# Reading the interface of a minibinder for a DUF1349 protein

The target is a bacterial DUF1349 domain-containing protein.

Target sequence: MTQMQWYNEPSTWNEQAEVVYVNAEAKTDFWQKTHYNFMPDNGNFYYQEVKGNFTVEVKVIGQYQALYDQAGLMIRENEITWLKCGIEYVEGVQNVSAVVTRDYSDWSVVPLSKPQVALWLRVQRRSETVEVQYSLDGENYQMLRLAYLTHAETVQVGLMCASPQGEGFLVTFEGFKITQP

Starting minibinder: GEDSAFMKRMRKALAEHDKRVEKAAAAGDREKLKKILASFNEDMFEFQEEVMASPEPESVYEDLYQEAKKLRRKIRKLGKEAHLASQAAEARQ

Co-folded model of the target and the binder:
Amino acid sequence: MTQMQWYNEPSTWNEQAEVVYVNAEAKTDFWQKTHYNFMPDNGNFYYQEVKGNFTVEVKVIGQYQALYDQAGLMIRENEITWLKCGIEYVEGVQNVSAVVTRDYSDWSVVPLSKPQVALWLRVQRRSETVEVQYSLDGENYQMLRLAYLTHAETVQVGLMCASPQGEGFLVTFEGFKITQP
Amino acid sequence: GEDSAFMKRMRKALAEHDKRVEKAAAAGDREKLKKILASFNEDMFEFQEEVMASPEPESVYEDLYQEAKKLRRKIRKLGKEAHLASQAAEARQ
């Protein structure tokens, strides 16, 4: 695997045997303006650069506690062009969430009827598009979002978490892998 | 325009963070840089809450936001440089 690096390194994290353990930092987010008049770019993002088409996958296990606690995957060109997806905790309910940002953030959620121990995520980049899928059992995936993102050949791809209104929370990422055609 | 008491306090906080960042970076102190970033995040949350609750137009806060944005980029850059320097020092052991 290409060497991973942090965009905003958390105070406490560890990687052992291809499992990444992170305490998401308090008062962190990735967002561009929409509905809110603010543009935080201080979320925790552990990434590598990837050229061309790819599929990225991970299993996410988060101890979500506060409003908007979130963890999953991010595909990022820059501060104003990115996708984040995964679980986002909204008023006591886990939601499968996707935010596509192109100058402004565009948010979609699917509330889950019961808390999940884990969520499996898959994002496929095909040229300028990204397709987000998720699974509740690690085998059967459902499409969440297909979006235009960027024509940039190289993007940053990796693990994302944030605790926008919270005090942080523990996240475990298992089986992170990037495959190319 | 003239800064509010909140705006003056935030500019002072950013200036203090900037000084602390320079000192920690010069010392190669990665752990201190992480703590400064955490403290900076708390101040940015306070700033976000003020902006969201304020009846003032967005333009009132624009200069402060740009100052904060520049400082975040600086903290990130210096943290990355300190990390690389730490790796180089370990390789020489």
């Amino acid at each position: 695997m290409t060497q991973m690096q942090w965009y905003n390194e958390p105070s406490t994290w560890n990687e052992q045997a291809e499992v990444v353990y992170v305490n998401a930092e308090a008062k962190t987010d990735f967002w561009q303006k929409t509905h809110y008049n603010f543009m935080p770019d201080n979320g925790n993002f552990y990434y590598q650069e990837v050229k061309g088409n790819f599929t990225v996958e991970v299993k996410v296990i988060g101890q979500y506690q506060a409003l908007y606690d979130q963890a999953g995957l991010m595909i990022r060109e820059n501060e104003i062009t990115w996708l984040k997806c995964g679980i986002e905790y909204v008023e006591g309910v886990q939601n499968v969430s996707a935010v596509v940002t192109r100058d402004y953030s565009d948010w979609s959620v699917v509330p889950l009827s019961k808390p999940q121990v884990a969520l499996w995520l898959r994002v496929q980049r095909r040229s300028e598009t990204v397709e987000v899928q998720y699974s509740l059992d690690g085998e059967n995936y459902q499409m969440l979002r297909l979006a235009y993102l960027t024509h940039a050949e190289t993007v940053q791809v990796g693990l994302m978490c944030a605790s926008p209104q919270g005090e942080g929370f523990l996240v475990t990422f298992e089986g992170f892998k990037i495959t190319q055609p | 325009g003239e800064d509010s008491a909140f705006m003056k306090r935030m500019r002072k906080a950013l200036a203090e963070h900037d000084k602390r960042v320079e000192k920690a970076a010069a010392a190669g102190d990665r752990e201190k840089l992480k703590k400064i970033l955490a403290s900076f995040n708390e101040d940015m949350f306070e700033f976000q809450e003020e902006v969201m609750a304020s009846p003032e137009p967005e333009s009132v806060y624009e200069d402060l936001y740009q100052e904060a944005k520049k400082l975040r980029r600086k903290i990130r850059k210096l943290g990355k440089e300190a990390h690389l320097a730490s790796q180089a020092a370990e390789a020489r052991q």

Every structure and every effect on binding described here is computed rather than measured.

## Along the target's N37–M39 loop

Problem 1. If we make Y65I/K80Q in the starting binder, our first reference, do we lose predicted affinity?

Solution. No, predicted affinity is about the same, and the reference stays. The binder's Y65 lies against target F38 and M39 and hydrogen-bonds to the M39 backbone, whereas the shorter isoleucine makes no lasting contact. Binder position 80 trades a hydrogen bond with target Q5 for one with Y47, and binder K34 picks up target S11. The gains may offset the losses.

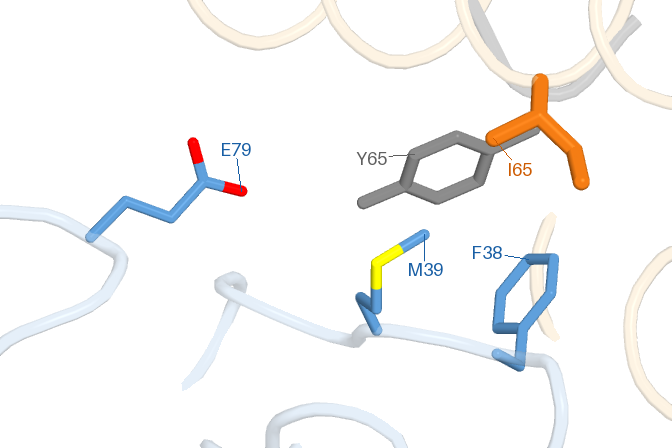
Y65I beside target F38, M39 and E79, with the old side chain in gray, the new one in orange and target residues in blue. Each close-up shows one of several predicted models, with close polar atoms joined by dashes; some don't hold up in repeat predictions, and the text doesn't count them.

Problem 2. Would the R30M/V51I variant be expected to bind more weakly than the reference, or more strongly?

Solution. More weakly, by prediction. In the reference, binder R30 forms a salt bridge with target E9, and binder V51 touches target N37. Methionine removes the charge and isoleucine adds bulk, but the variant cannot be placed reliably on the target, so the cause remains open.

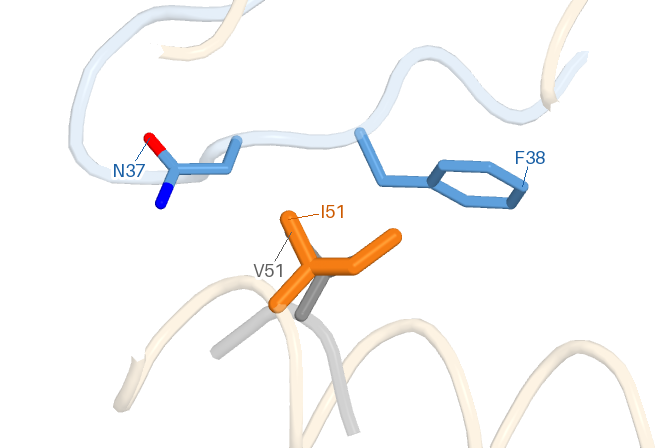
V51I with target N37 and F38.

Problem 3. Is the F45Q/E58H variant predicted to bind more strongly?

Solution. No, it is predicted to bind far more weakly. Binder F45 normally rests on target K27 and Q165, while binder E58 pairs with target K33 and touches N37. Giving up both an aromatic surface and a negative charge leaves no dependable model of the complex, and either loss could be responsible.

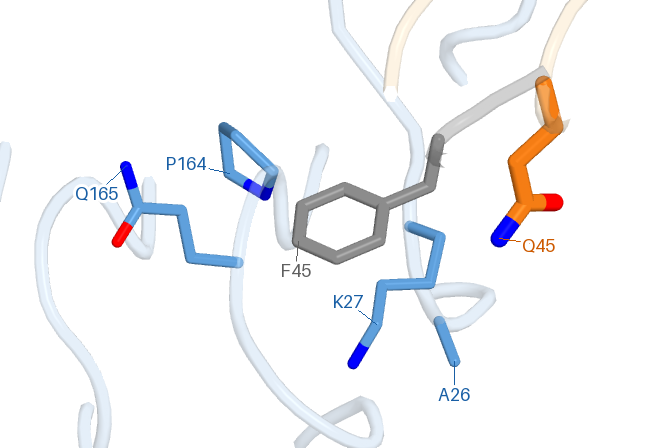
F45Q among target A26, K27, P164 and Q165.

## Helix 2 opposite target E9 and E25

Problem 4. Is L37R/Q48K a neutral change as far as predicted binding goes?

Solution. No, the computed benefit is large, and this variant becomes the reference. Binder L37 only grazes target N8 and E9. Arginine reaches into this acidic patch, making a hydrogen bond to the E9 backbone and a salt bridge with E25. Binder K48 lies against target F38 as the glutamine did. Elsewhere, binder V51 meets F38 too, and binder R72 bonds to the target's M39 backbone. The arginine's contacts catch the eye, but this round cannot divide the credit.

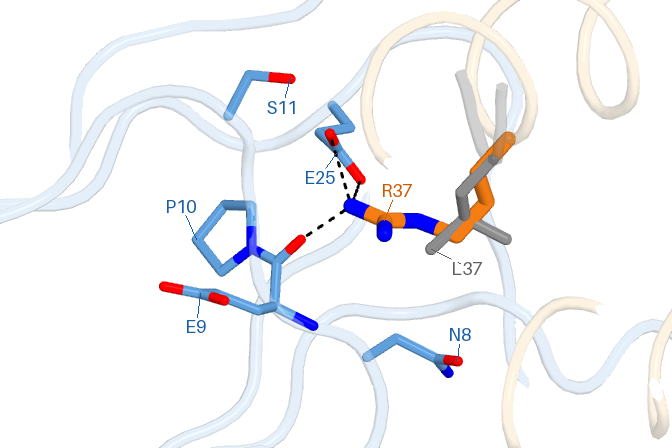
L37R with target N8 through S11 and E25.

Problem 5. Compare the R37K/E42W variant with the reference: which is modelled to bind more tightly?

Solution. The reference is, so it stays. Lysine at binder position 37 keeps the bond to the target's E9 backbone but loses the salt bridge with E25. Tryptophan replaces a binder glutamate that sits near the like charge of target E167, and spreads over A26, K27 and E167. Its bulk may suit this largely polar spot poorly, though neither substitution is tested alone.

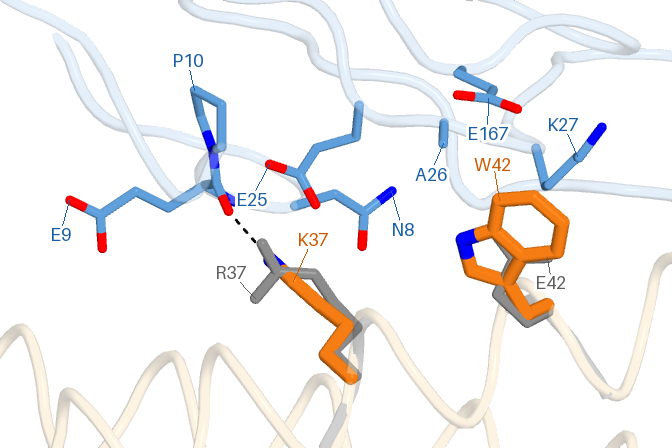
R37K/E42W with target E9, E25, A26, K27 and E167.

Problem 6. If we make R30K/R37N, does computed affinity fall?

Solution. No, computed affinity rises, and both substitutions are carried forward. Neither new side chain holds a steady contact, so the salt bridges from these positions to target E9 and E25 disappear. Other contacts shift: binder K34 exchanges its E9 salt bridge for a bond to the target's S11 backbone, and binder K69 pairs with target E79. The contacts do not clearly explain the gain, but the binder evidently can do without R37.

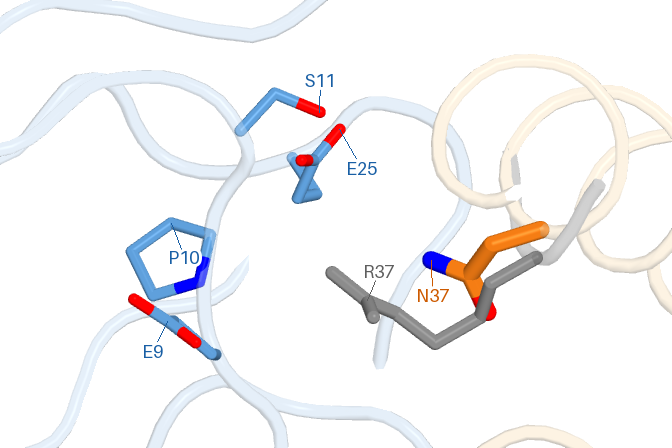
R37N with target E9, P10, S11 and E25.

## Around target Y7, K27 and N42

Problem 7. Would the F45H/R76K variant be predicted to bind more weakly than the reference, or more strongly?

Solution. More weakly is the prediction. Histidine at binder position 45 still touches target K27 and Q165, though with a smaller, more polar ring. Lysine at 76 keeps the arginine's contacts with target Y7 but drops its hydrogen bond to N8. Either change may outweigh the new bonds between binder R72 and target D41.

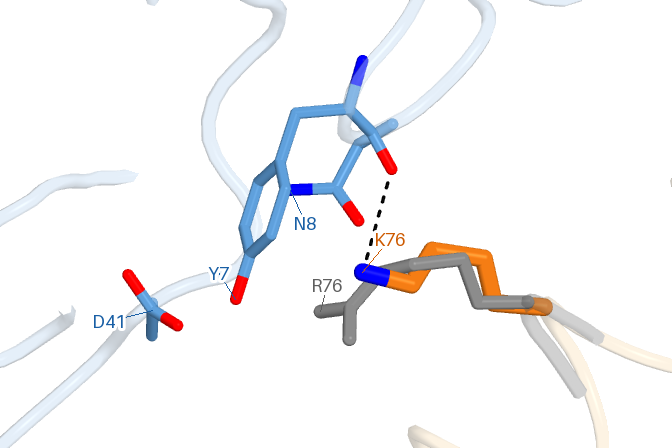
R76K with target Y7, N8 and D41.

Problem 8. Is the N41L/E42V variant expected to bind more strongly?

Solution. No, its computed binding is far weaker. In the reference, binder N41 hydrogen-bonds to target N42, and binder E42 forms a salt bridge with target K27 despite the nearby E167. Leucine and valine side chains can make neither interaction, and no trustworthy bound arrangement emerges. This stretch of helix 2 probably needs polar groups.

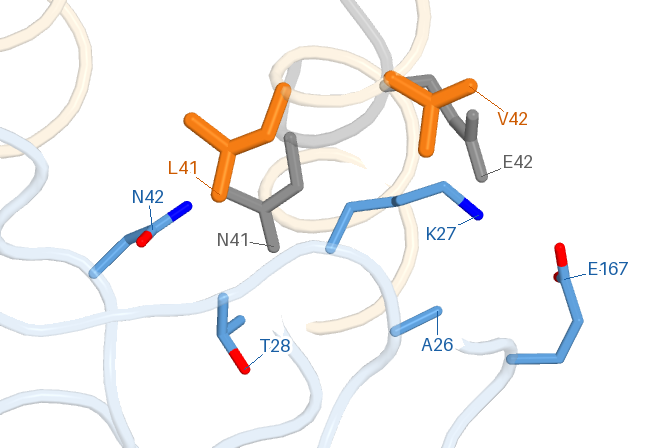
N41L/E42V laid onto the earlier design's pose, with target K27, T28, N42 and E167.

Problem 9. Is N41S/F45N/K48Q neutral for predicted binding?

Solution. No, it is predicted to be detrimental. In the reference these three binder positions meet target N42, the K27 and Q165 pair, and F38, respectively. The variant sits differently: its S41 touches target Y21, its N45 meets target I61, Q63 and T172, and its Q48 meets target G62 and Q63. Changing three contact points together may leave too little to hold the original placement.

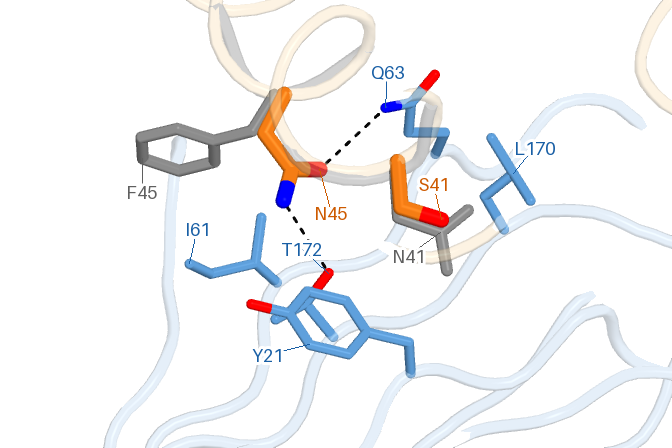
N41S/F45N with target Y21, I61, Q63 and T172, the old binder laid onto the new pose.

## Along helix 3 and across to helix 2

Problem 10. Compare the E42Q/E58Y variant with the reference: which has the tighter predicted binding?

Solution. Neither; the predictions look equivalent, and the reference is retained. Binder Q42 still touches target K27, shedding both the salt bridge and the repulsion from E167. Binder Y58 gives up the salt bridge to target K33 and lies across N37 and M39. Each substitution plausibly trades one advantage for another.

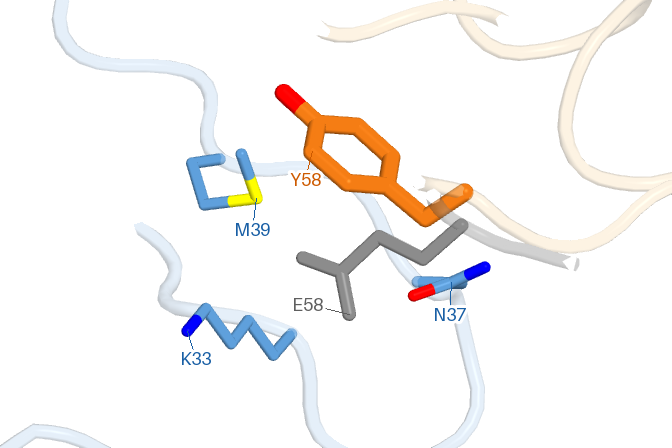
E58Y with target K33, N37 and M39.

Problem 11. If we make K30R/K80Q/H83F, do we lose modelled affinity?

Solution. No, we gain it in the model, and this becomes the reference. Binder H83 has no stable partner, but phenylalanine settles against target W6 and W13, a natural setting for an aromatic ring. Binder Q80 bonds to target Q5 as lysine did, and adds Y47 and the W6 backbone, in keeping with an amide's ability to both donate and accept hydrogen bonds. Binder R30 and K34 both regain salt bridges with target E9. All three substitutions could contribute.

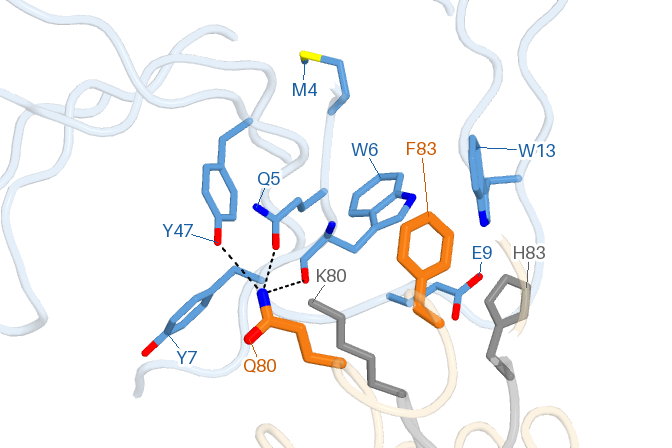
K80Q/H83F with target Q5, W6, W13 and Y47.

Problem 12. Would we expect the K34R/F83N variant to bind more weakly than the reference, or more strongly?

Solution. Much more weakly, according to the prediction. Arginine at binder position 34 preserves the salt bridge with target E9 but loses the bond to the S11 backbone. Asparagine at 83 hydrogen-bonds to target E9 and abandons W6 and W13. Lost aromatic packing is a likely cost, although its effect is not isolated.

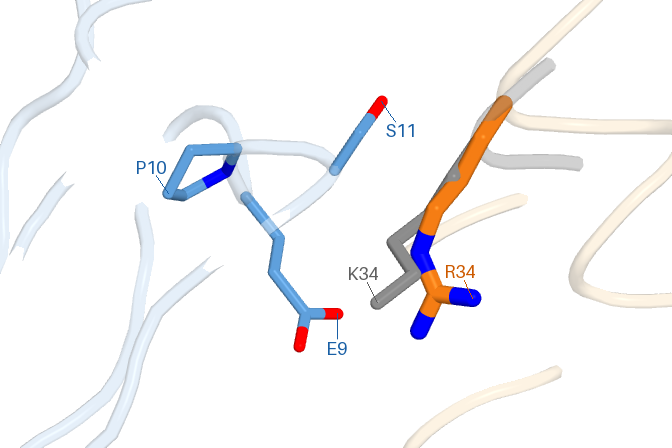
K34R with target E9, P10 and S11.

Problem 13. Is the F45R/R76V/Q87S variant predicted to bind more strongly?

Solution. No, predicted binding is far weaker. Binder R45 touches target K27 but misses Q165, and brings a positive charge up to a lysine. Binder V76 still contacts target Y7, and position 87 only brushes target Q3 either way. Every variant so far that replaces binder F45 fares worse, which suggests that the ring matters, though other substitutions always accompany its loss.

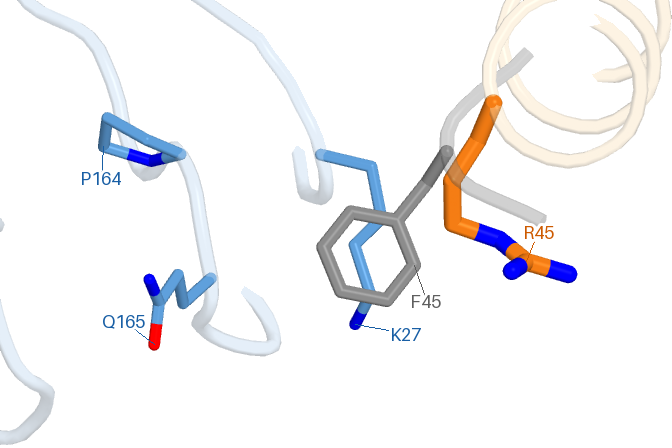
F45R with target K27, P164 and Q165.

## The target's Q5–Y7 strand and neighbouring loops

Problem 14. Is E62D/R76Q a neutral change for computed binding?

Solution. No, it is computed to be beneficial, and both substitutions are kept. Binder position 62 has no persistent target contact before or after. In the reference, binder R76 merely leans on target Y7. Glutamine fits against Y7 and N8, hydrogen-bonds to both, and also bonds to the target's D41 backbone. This network is the likelier source of the gain, although an indirect effect of E62D remains possible.

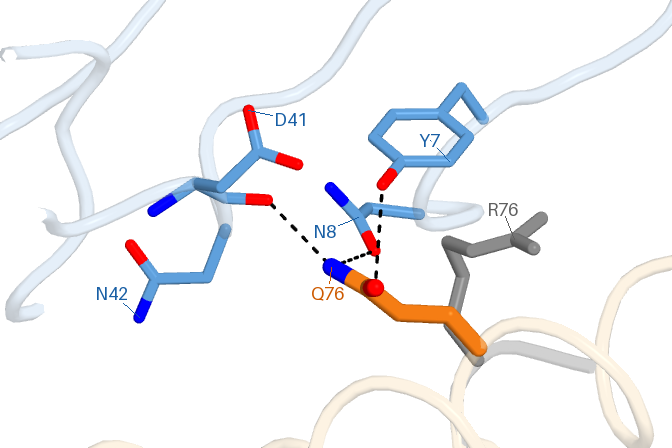
R76Q with target Y7, N8, D41 and N42.

Problem 15. Compare the A38N/Q80L variant with the reference: which is expected to bind more tightly?

Solution. The reference has the tighter predicted binding. Binder A38 scarcely reaches target S11 and E25, and asparagine hydrogen-bonds to both. Leucine at binder position 80, however, only rests on target Q5, forfeiting the glutamine's bonds to Q5, Y47 and the W6 backbone. That loss may dominate, or asparagine may cost something because it favors a helix less than alanine does.

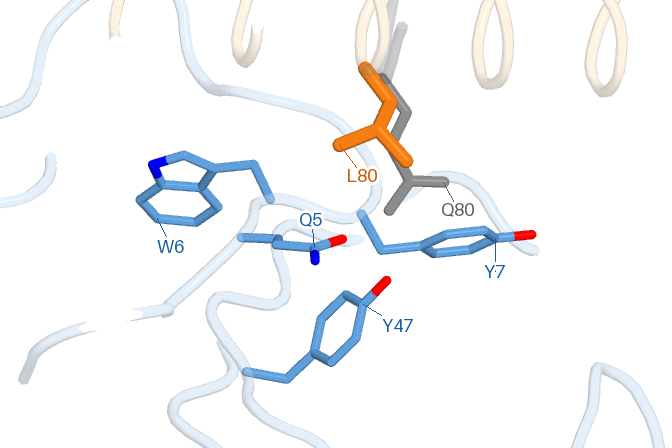
Q80L with target Q5, W6, Y7 and Y47.

Problem 16. If we make R30N/N41Q, do we lose predicted affinity?

Solution. Yes, predicted affinity falls sharply. Asparagine cannot reproduce binder R30's salt bridge with target E9. Glutamine keeps the amide of binder N41 but extends it by one carbon, perhaps too far for the fit against target N42. The variant's placement is too uncertain to check either idea.

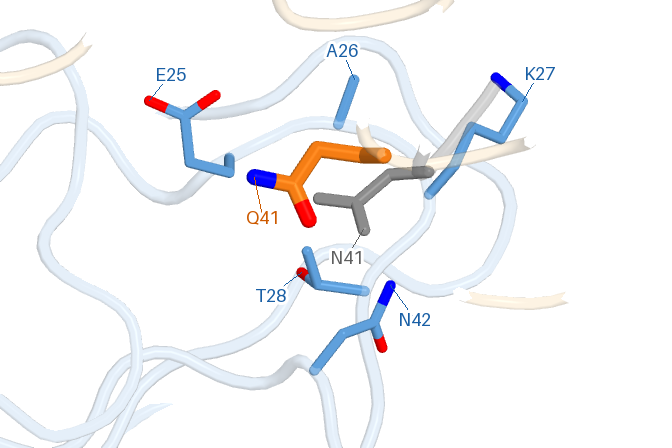
N41Q with target E25 through T28 and N42.

Problem 17. Would the N37R/Q76R/Q87R variant be modelled as binding more weakly than the reference, or more strongly?

Solution. Probably neither; the predictions are roughly equal, and the reference stands. Binder R37 recovers its bonds to target E25 and the E9 backbone, and binder R87 bonds to target Y46 and the M4 backbone. Meanwhile, arginine at 76 loses the glutamine's hydrogen bonds and only touches target Y7. These effects may cancel.

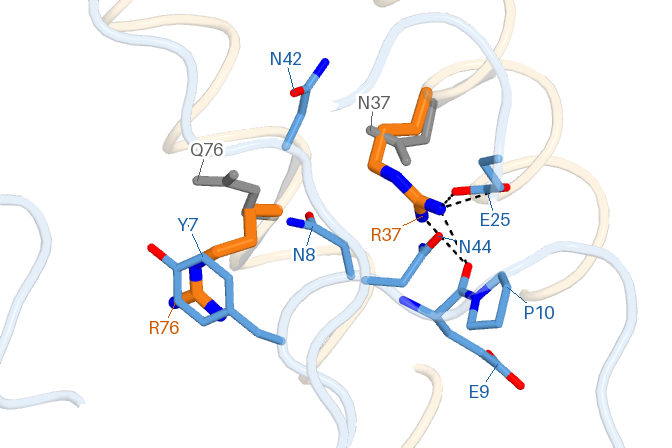
N37R/Q76R with target Y7, N8, E9 and E25.

## The whole interface

The best design overall comes from round 14 and is predicted to bind far better than the start. It carries L37N/Q48K/E62D/R76Q/K80Q/H83F.

Final sequence: GEDSAFMKRMRKALAEHDKRVEKAAAAGDREKLKKINASFNEDMFEFKEEVMASPEPESVYDDLYQEAKKLRRKIQKLGQEAFLASQAAEARQ

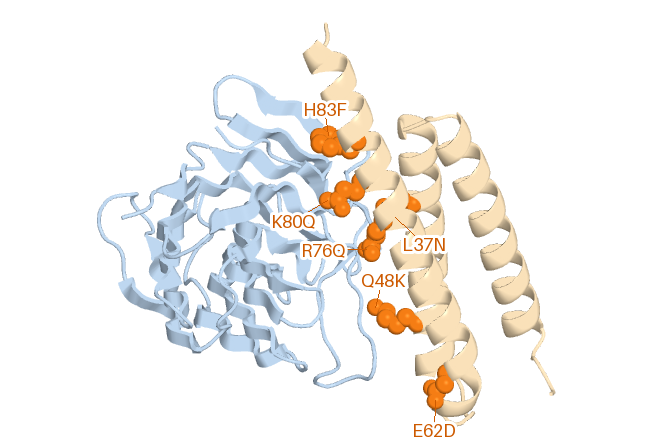
The final complex, with the target in pale blue, the binder in pale orange and side chains that differ from the start as orange spheres.

On the binder's helix 3, the predictions favor an aromatic F83 against target W6 and W13, with glutamines at 76 and 80 to hydrogen-bond along the target's Q5–N8 stretch. Binder R72 and R73 supply positive charge for the acidic patch formed by target D41 and E79.

On helix 2, they favor phenylalanine at 45 against target K27 and Q165, the short amide of N41 opposite target N42, and positive R30 and K34 near target E9. Binder K48 and V51 join Y65 of helix 3 around target F38. Binder position 37 appears to accept either asparagine or arginine, and positions 58 and 65 also show some tolerance.

The predictions disfavor polar replacements for binder F45 or F83, hydrophobic side chains at 41, 42 or 80, and a longer or shorter residue at 41. Because every round combines substitutions, these preferences are inferences. Together they point to well-placed aromatic rings and amides of suitable reach, while extra salt bridges bring no dependable predicted gain.